# Shaping a minibinder for a bacterial UBP-type domain-containing protein

The target is a bacterial UBP-type domain-containing protein, possibly a single domain of it: MPAPTATPQADRCQECGSTWNLRLCATCGHVGCCESQHGDARTHALASGHPVIYQMPAESGFIWCYAERRYVG

The starting minibinder has 86 residues: DKRRAQRNLRRILRRLRRLRRRVTNRRVRRIVSRAIRVVKKLAGGDFSARNAKQAFRYYERASRVDSKAAKRLRRILDRVQRIVAQ

The predicted pose of the binder on its target:
Amino acid sequence: MPAPTATPQADRCQECGSTWNLRLCATCGHVGCCESQHGDARTHALASGHPVIYQMPAESGFIWCYAERRYVG
Amino acid sequence: DKRRAQRNLRRILRRLRRLRRRVTNRRVRRIVSRAIRVVKKLAGGDFSARNAKQAFRYYERASRVDSKAAKRLRRILDRVQRIVAQ
Repeated sequence: MPAPTATPQADRCQECGSTWNLRLCATCGHVGCCESQHGDARTHALASGHPVIYQMPAESGFIWCYAERRYVG
Repeated sequence: DKRRAQRNLRRILRRLRRLRRRVTNRRVRRIVSRAIRVVKKLAGGDFSARNAKQAFRYYERASRVDSKAAKRLRRILDRVQRIVAQ
């Protein structure tokens, strides 16, 4: 399993403040909510070009790629 | 919030059960039955990576079947993926 590559920038969604069902950007550490909320993690991925996120907590979470639309790792 | 996601998943579970009763294709019906089991765990709050990946695999299996029932199943499971993966 590749090590998590980025430290979370926040303990909640940086855009809407949600504390639930968060995604960690593997590239820069952005923390965003899932698509069933405001979709801020996906919005960040599209805007930044960082397509890979971890389900938080990253130690035990899945790894998802928005570009490939599948689980990776 | 988590309660809203669980309410949505319980609604999805009801749709899956209704679909199961109508589907006669054995391959699709088997996929629906297995999807019901994992969506029940998700609706109960078990958002583990294992359950999320398992739901996605059933979405993939449904996508490989060329039938109206499989297309309906795929759409239902896409909603699950929006909650648990994306």

The site on the target combines aromatic residues (Trp20, Phe62, Trp64, Tyr66, Tyr71) with charged ones (Arg23, Glu35, Arg69, Arg70). All structures and outcomes here are computed predictions, plausible but unconfirmed by experiment.

Each trial is compared with the working design, the best so far, and its replacements are dropped unless it comes out ahead. Replaced residues are always the binder's, and the partners they touch are the target's.

## The target's aromatic surfaces

What does D1G+F47L do to the starting design, which has no reliable placement on the target?

Predicted affinity increases, and both replacements are kept. Leu47 rests against Trp20 and makes a backbone hydrogen bond to Gln55, while Gly1 only grazes the target. Leucine may fit beside Trp20 better than a rigid ring, though either change could be responsible.

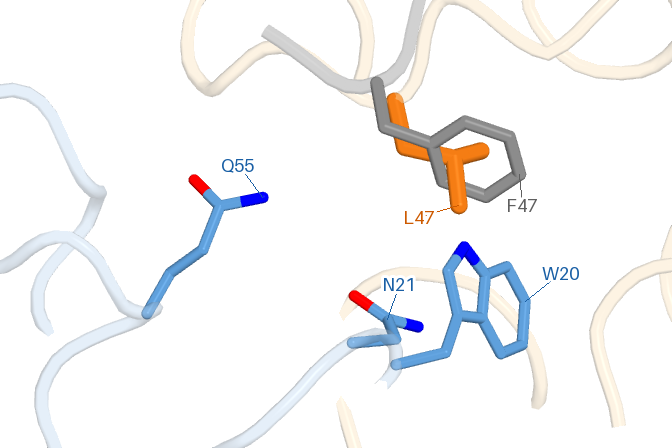
F47L near target Trp20 and Gln55, with the old side chain gray, the new one orange and target residues blue. The close-ups each come from a single predicted structure, whose polar contacts are dashed; some don't hold up in repeat predictions, and the text doesn't count them.

What about A49N+Q86T, where Ala49 touches Phe62 and Gln86 lies against Glu35, Trp64 and Tyr66?

The variant comes out behind in the prediction and cannot be placed reliably. Threonine may be too short to substitute for glutamine, or asparagine too polar for Phe62.

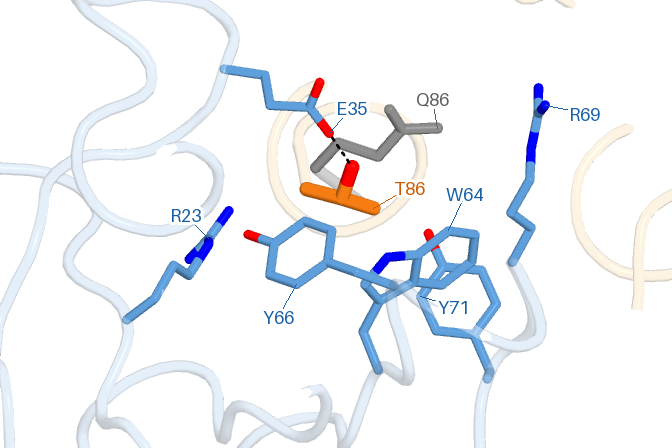
Q86T beside target Glu35, Trp64 and Tyr66.

How does K2L+K53T fare, replacing lysines that lean on Trp20 and Tyr71 respectively?

Predicted affinity decreases, and the binder's position becomes uncertain. Lysine's long carbon chain can lie along an aromatic ring, a contact threonine may be unable to reach.

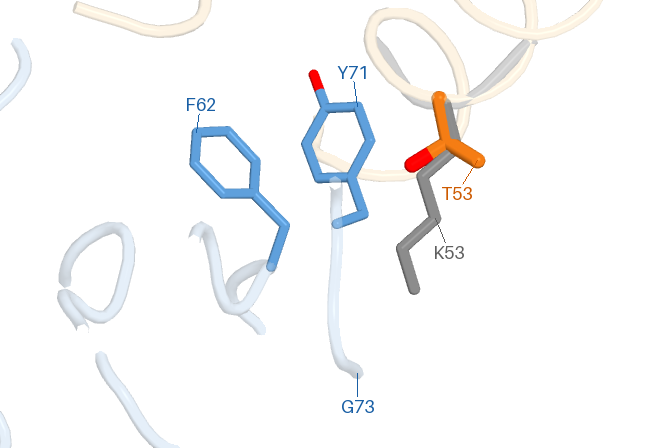
K53T, overlaid on the earlier pose, near target Phe62 and Tyr71.

What follows from F56M+A85M, when both old residues touch Trp64 and Tyr71, and Phe56 also meets Arg70?

Predicted affinity decreases sharply, with no dependable pose. Methionine may lack the flat surface useful at 56, or overfill the space at 85.

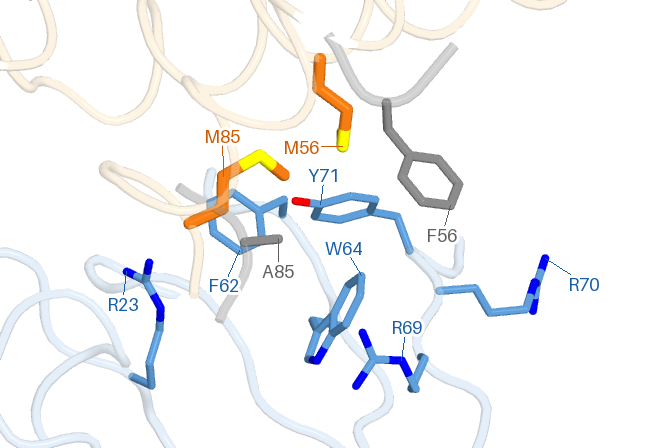
F56M+A85M around target Trp64, Arg70 and Tyr71.

## Around target Glu35, Arg69 and Trp20

What happens with N25D+F56Y+R82Y, where Asn25 has no steady partner, Phe56 meets Trp64, Arg70 and Tyr71, and Arg82 sits near Arg69?

This variant comes out far ahead in the prediction and becomes the working design. Tyr56 keeps the ring contacts and adds a hydrogen bond to Arg69's backbone, Tyr82 touches and hydrogen-bonds to Glu35, and Asp25 stays unengaged. The new bonds and relief of repulsion between the arginines plausibly all contribute.

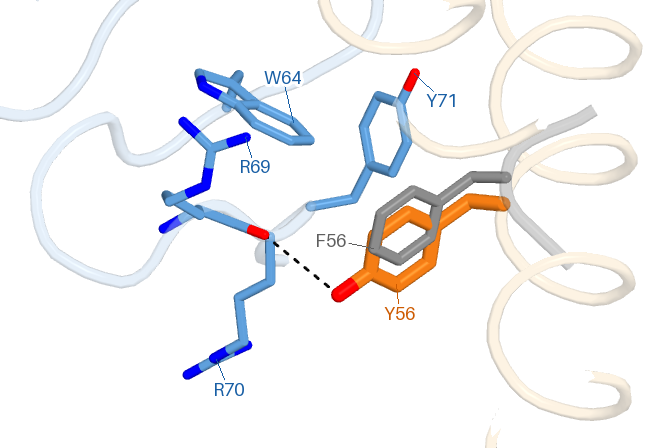
F56Y beside target Trp64, Arg69, Arg70 and Tyr71.

How does L47W+A52I+Q86W do, enlarging Leu47 at Trp20, Ala52 at Phe62, and Gln86 at Glu35, Trp64 and Tyr66?

It falls far behind in the prediction, without a settled placement. Crowding at any of the three positions could explain this.

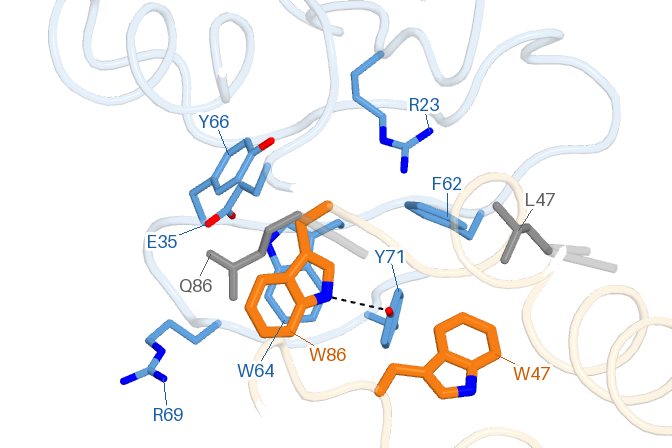
L47W+Q86W with target Glu35, Phe62, Trp64 and Tyr66.

And G1D+K2E+Y82R, where Gly1 grazes Trp20, Ser36 and Gln37, Lys2 touches Trp20, and Tyr82 bonds to Glu35?

Predicted affinity decreases greatly. Asp1 and Glu2 keep the old contacts, but Arg82 loses Glu35 and sits near Arg69, making position 82 the likeliest cause.

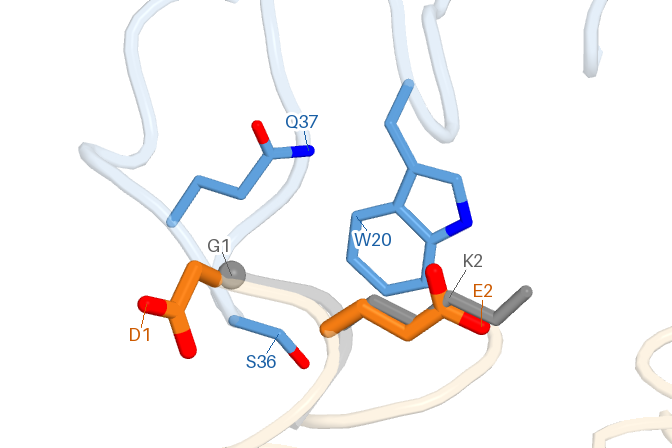
G1D+K2E near target Trp20, Ser36 and Gln37.

## Target Trp64 and its surroundings

What does K2W+A85L bring, with Lys2 on Trp20 and Ala85 against Trp64 and Tyr71?

The variant comes out far behind in the prediction, and its pose is unclear. Ala85 also makes a backbone hydrogen bond to Arg23, so it may sit too close to the target to accept leucine.

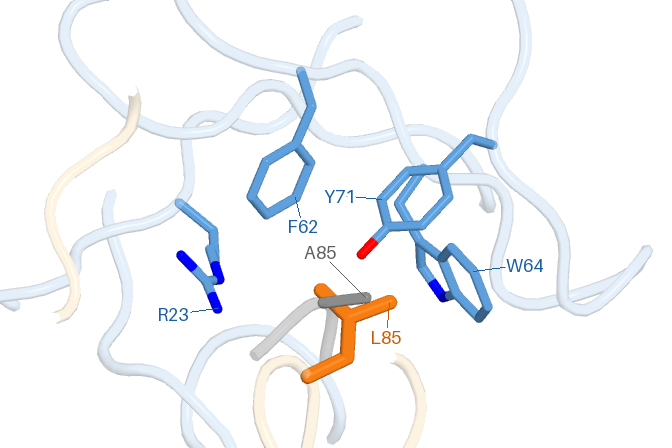
A85L among target Arg23, Trp64 and Tyr71.

What about K2E+Q81V, where Lys2 touches Trp20 and Gln81 contacts and hydrogen-bonds to Tyr71?

Predicted affinity increases greatly, and both replacements enter the working design. Glu2 still touches Trp20, Val81 settles against Trp64, and the binder's Gln86 gains a hydrogen bond to Arg69. Nonpolar packing may be worth more here than glutamine's bond, although Glu2 could also help by tempering the binder's positive charge.

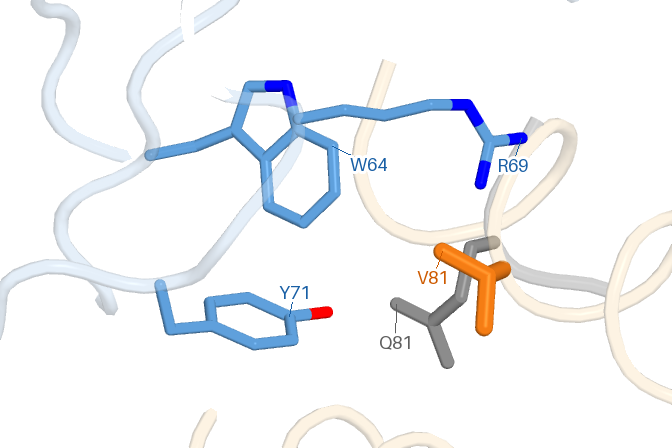
Q81V near target Trp64, Arg69 and Tyr71.

How does E2K+Y82R fare, with Glu2 on Trp20 and Tyr82 bonded to Glu35?

It lands far behind in the prediction, even though Lys2 retains Trp20 and Arg82 forms a salt bridge with Glu35. A charge pair competing with water may not repay the loss of tyrosine's packing.

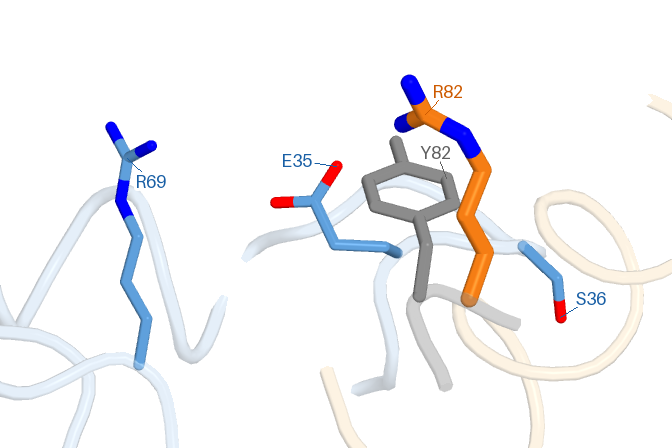
Y82R near target Glu35, Ser36 and Arg69.

What comes of Y56W+V84Y, where Tyr56 touches Trp64 and Arg69 through Tyr71, and Val84's backbone bonds to Arg23?

Predicted affinity decreases steeply. Tyr84 keeps its bond and reaches Trp20, but Trp56 loses Arg69 and Arg70. The binder's Asp78 also loses its salt bridge to Arg69, and its Tyr82 the bond to Glu35, suggesting that the larger rings displace the fourth helix.

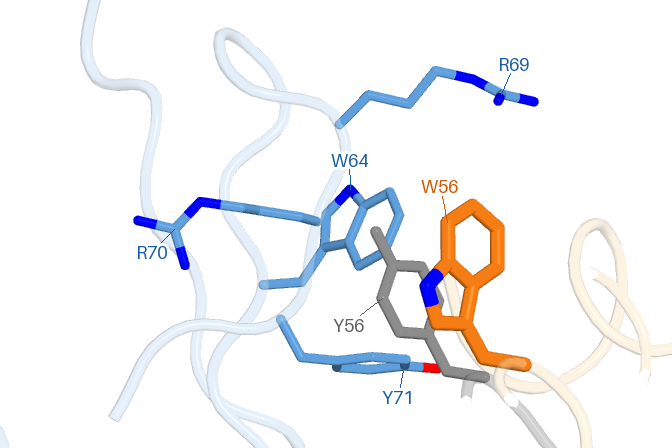
Y56W beside target Trp64, Arg69, Arg70 and Tyr71.

## The binder's termini, fourth helix and Leu47 loop

What does G1D+V81Q do, given Gly1's faint contacts around Trp20 and Val81's place on Trp64?

The variant comes out far behind in the prediction, with no trustworthy pose. Losing valine's nonpolar contact is a plausible cause, though Asp1 may contribute.

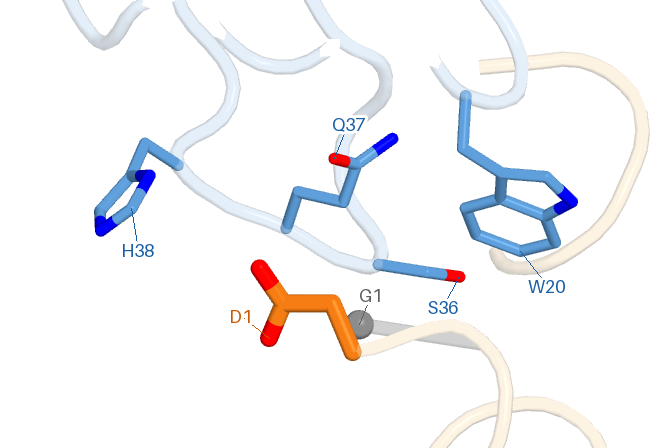
G1D near target Trp20, Ser36 and Gln37.

And E2K+Y82R+Q86F, with Glu2 on Trp20, Tyr82 on Glu35, and Gln86 hydrogen-bonded to Glu35, Tyr66 and Arg69?

There is a large decrease in predicted affinity. Lys2 stays on Trp20 and Arg82 pairs with Glu35. Phe86 touches Glu35 and Trp64 but trades glutamine's bonds for a backbone bond to Arg23. Its own effect is unclear, since E2K+Y82R already does poorly.

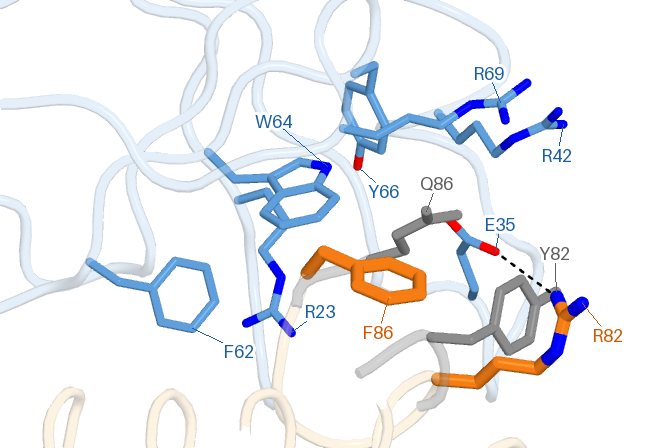
Y82R+Q86F around target Glu35, Trp64, Tyr66 and Arg69.

How does L47F+R57K+Y82R fare, where Leu47 meets Trp20 and Gln55, Arg57 has no lasting contact, and Tyr82 engages Glu35?

The prediction puts it far behind. Phe47 preserves leucine's contacts and Lys57 remains unengaged, while Arg82 only brushes Glu35 and Ser36. That weakened contact seems the likeliest explanation.

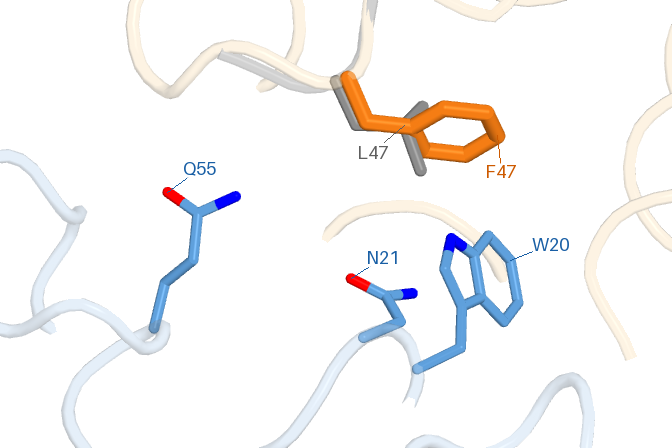
L47F beside target Trp20, Asn21 and Gln55.

What if L47F+Y82R alters those same contacts while leaving the binder's Arg57 alone?

Predicted affinity again decreases sharply, so the loss does not require R57K. Phe47 keeps its partners and Arg82 forms a salt bridge with Glu35, but the binder's third helix loses contacts with target Gly61, Phe62 and Arg70, perhaps reflecting a shifted fit.

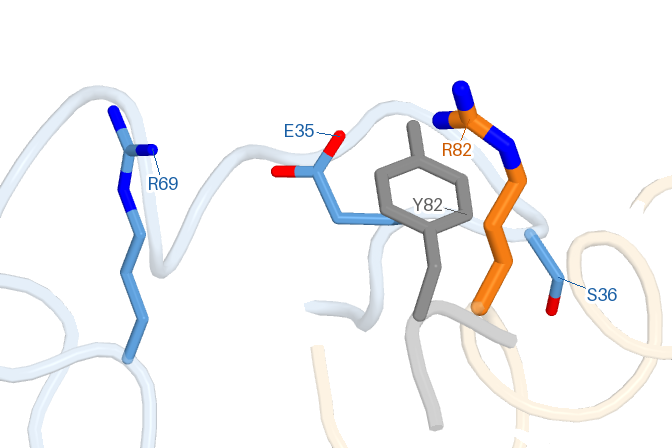
Y82R with target Glu35, Ser36 and Arg69.

What follows from E2I+Y56D+Q86N, with Glu2 on Trp20, and Tyr56 and Gln86 both touching Trp64 and bonding to Arg69?

This variant ends up far behind in the prediction and has no clear placement. Aspartate puts a charge where a ring meets aromatic partners, and asparagine may fall short of glutamine's reach.

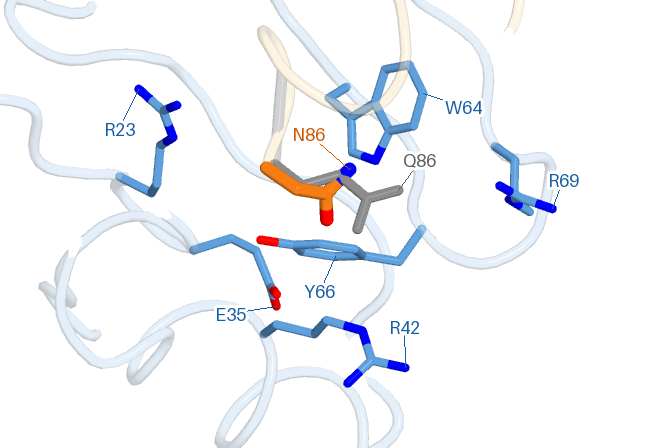
Q86N among target Glu35, Trp64, Tyr66 and Arg69.

What about E2K+I76L+Y82R, where Glu2 touches Trp20, Ile76 has no steady partner, and Tyr82 bonds to Glu35?

Predicted affinity decreases greatly, leaving no reliable contacts to interpret. Leu76 evidently does not rescue E2K+Y82R.

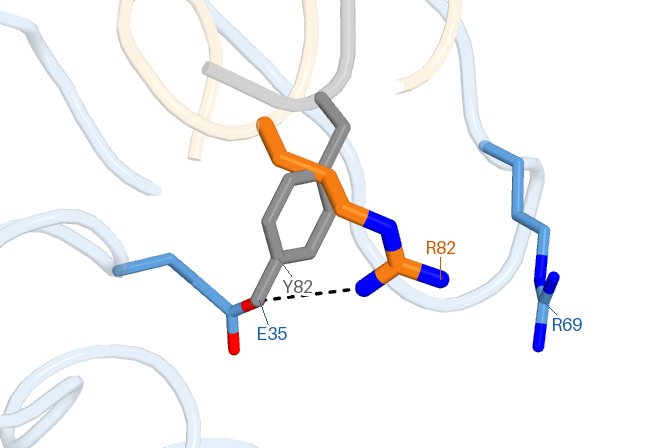
Y82R near target Glu35 and Arg69.

How does A52R+V81A+A85W do, with Ala52 on Phe62, Val81 on Trp64, and Ala85 on Trp64 and Tyr71?

It comes out far behind in the prediction, its pose unresolved. Bulky replacements for the alanines may hold the surfaces apart, while Ala81 offers less to pack with.

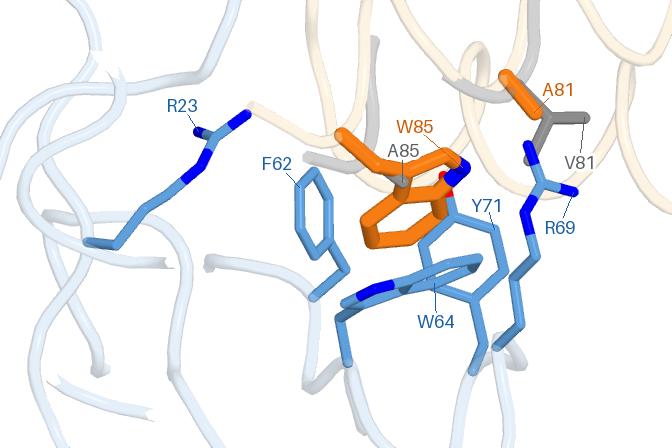
V81A+A85W, overlaid on the earlier pose, near target Trp64 and Tyr71.

What happens with L47F+V81Q, where Leu47 meets Trp20 and Gln55, and Val81 rests on Trp64?

Predicted affinity decreases steeply. Phe47 keeps the same partners, but Gln81 exchanges Trp64 for a hydrogen bond to Tyr71, and the binder's Gln86 loses its bond to Arg69. This reverses the contact changes seen with K2E+Q81V, supporting a role for valine without isolating it.

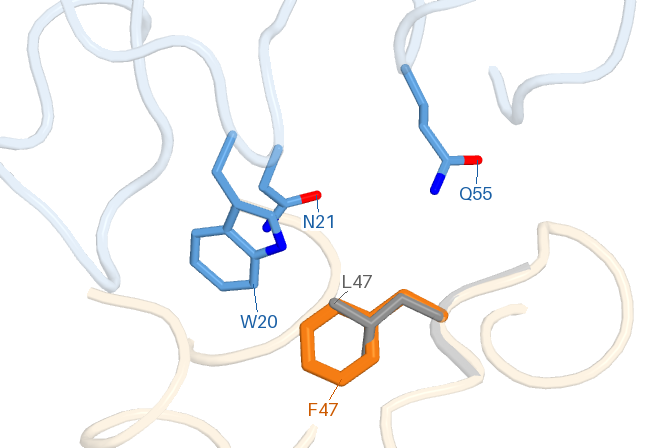
L47F near target Trp20 and Gln55.

## The whole interface

The best design carries D1G+K2E+N25D+F47L+F56Y+Q81V+R82Y: GERRAQRNLRRILRRLRRLRRRVTDRRVRRIVSRAIRVVKKLAGGDLSARNAKQAYRYYERASRVDSKAAKRLRRILDRVVYIVAQ

It comes out far ahead of the start in the prediction, with a confidently modelled interface.

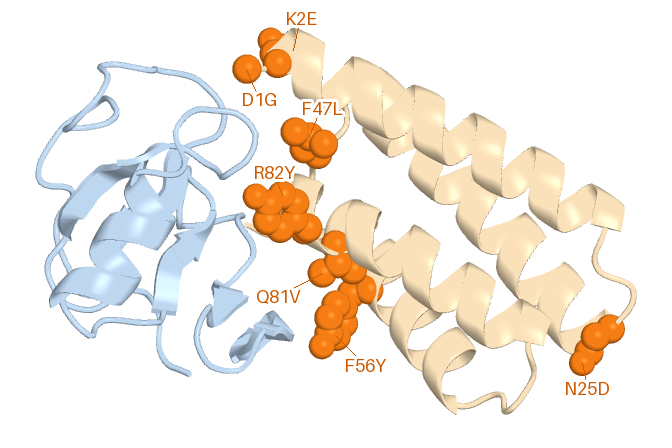
The final complex, with the target pale blue, the binder pale orange and side chains that differ from the start as orange spheres.

What does this target want from a binder?

Every trial combines replacements, so preferences at single positions are inferences. The predictions favor covering target Trp64 and Tyr71 with closely fitted binder residues: tyrosine at 56, whose hydroxyl can reach Arg69's backbone, compact nonpolar valine at 81, and alanine at 85. Around these they favor tyrosine at 82 against Glu35 and glutamine at 86 linking Glu35, Tyr66 and Arg69. The binder's Asp78 adds a salt bridge to Arg69, though no trial varies it.

Elsewhere on the binder, the predictions favor leucine at 47 on Trp20, alanines at 49 and 52 on Phe62, and a long lysine at 53 along Tyr71. They disfavor variants that enlarge the contacting alanines, shorten or enlarge residue 86, put tryptophan or a nonaromatic residue at 56, or restore arginine at 82, even when it forms a salt bridge.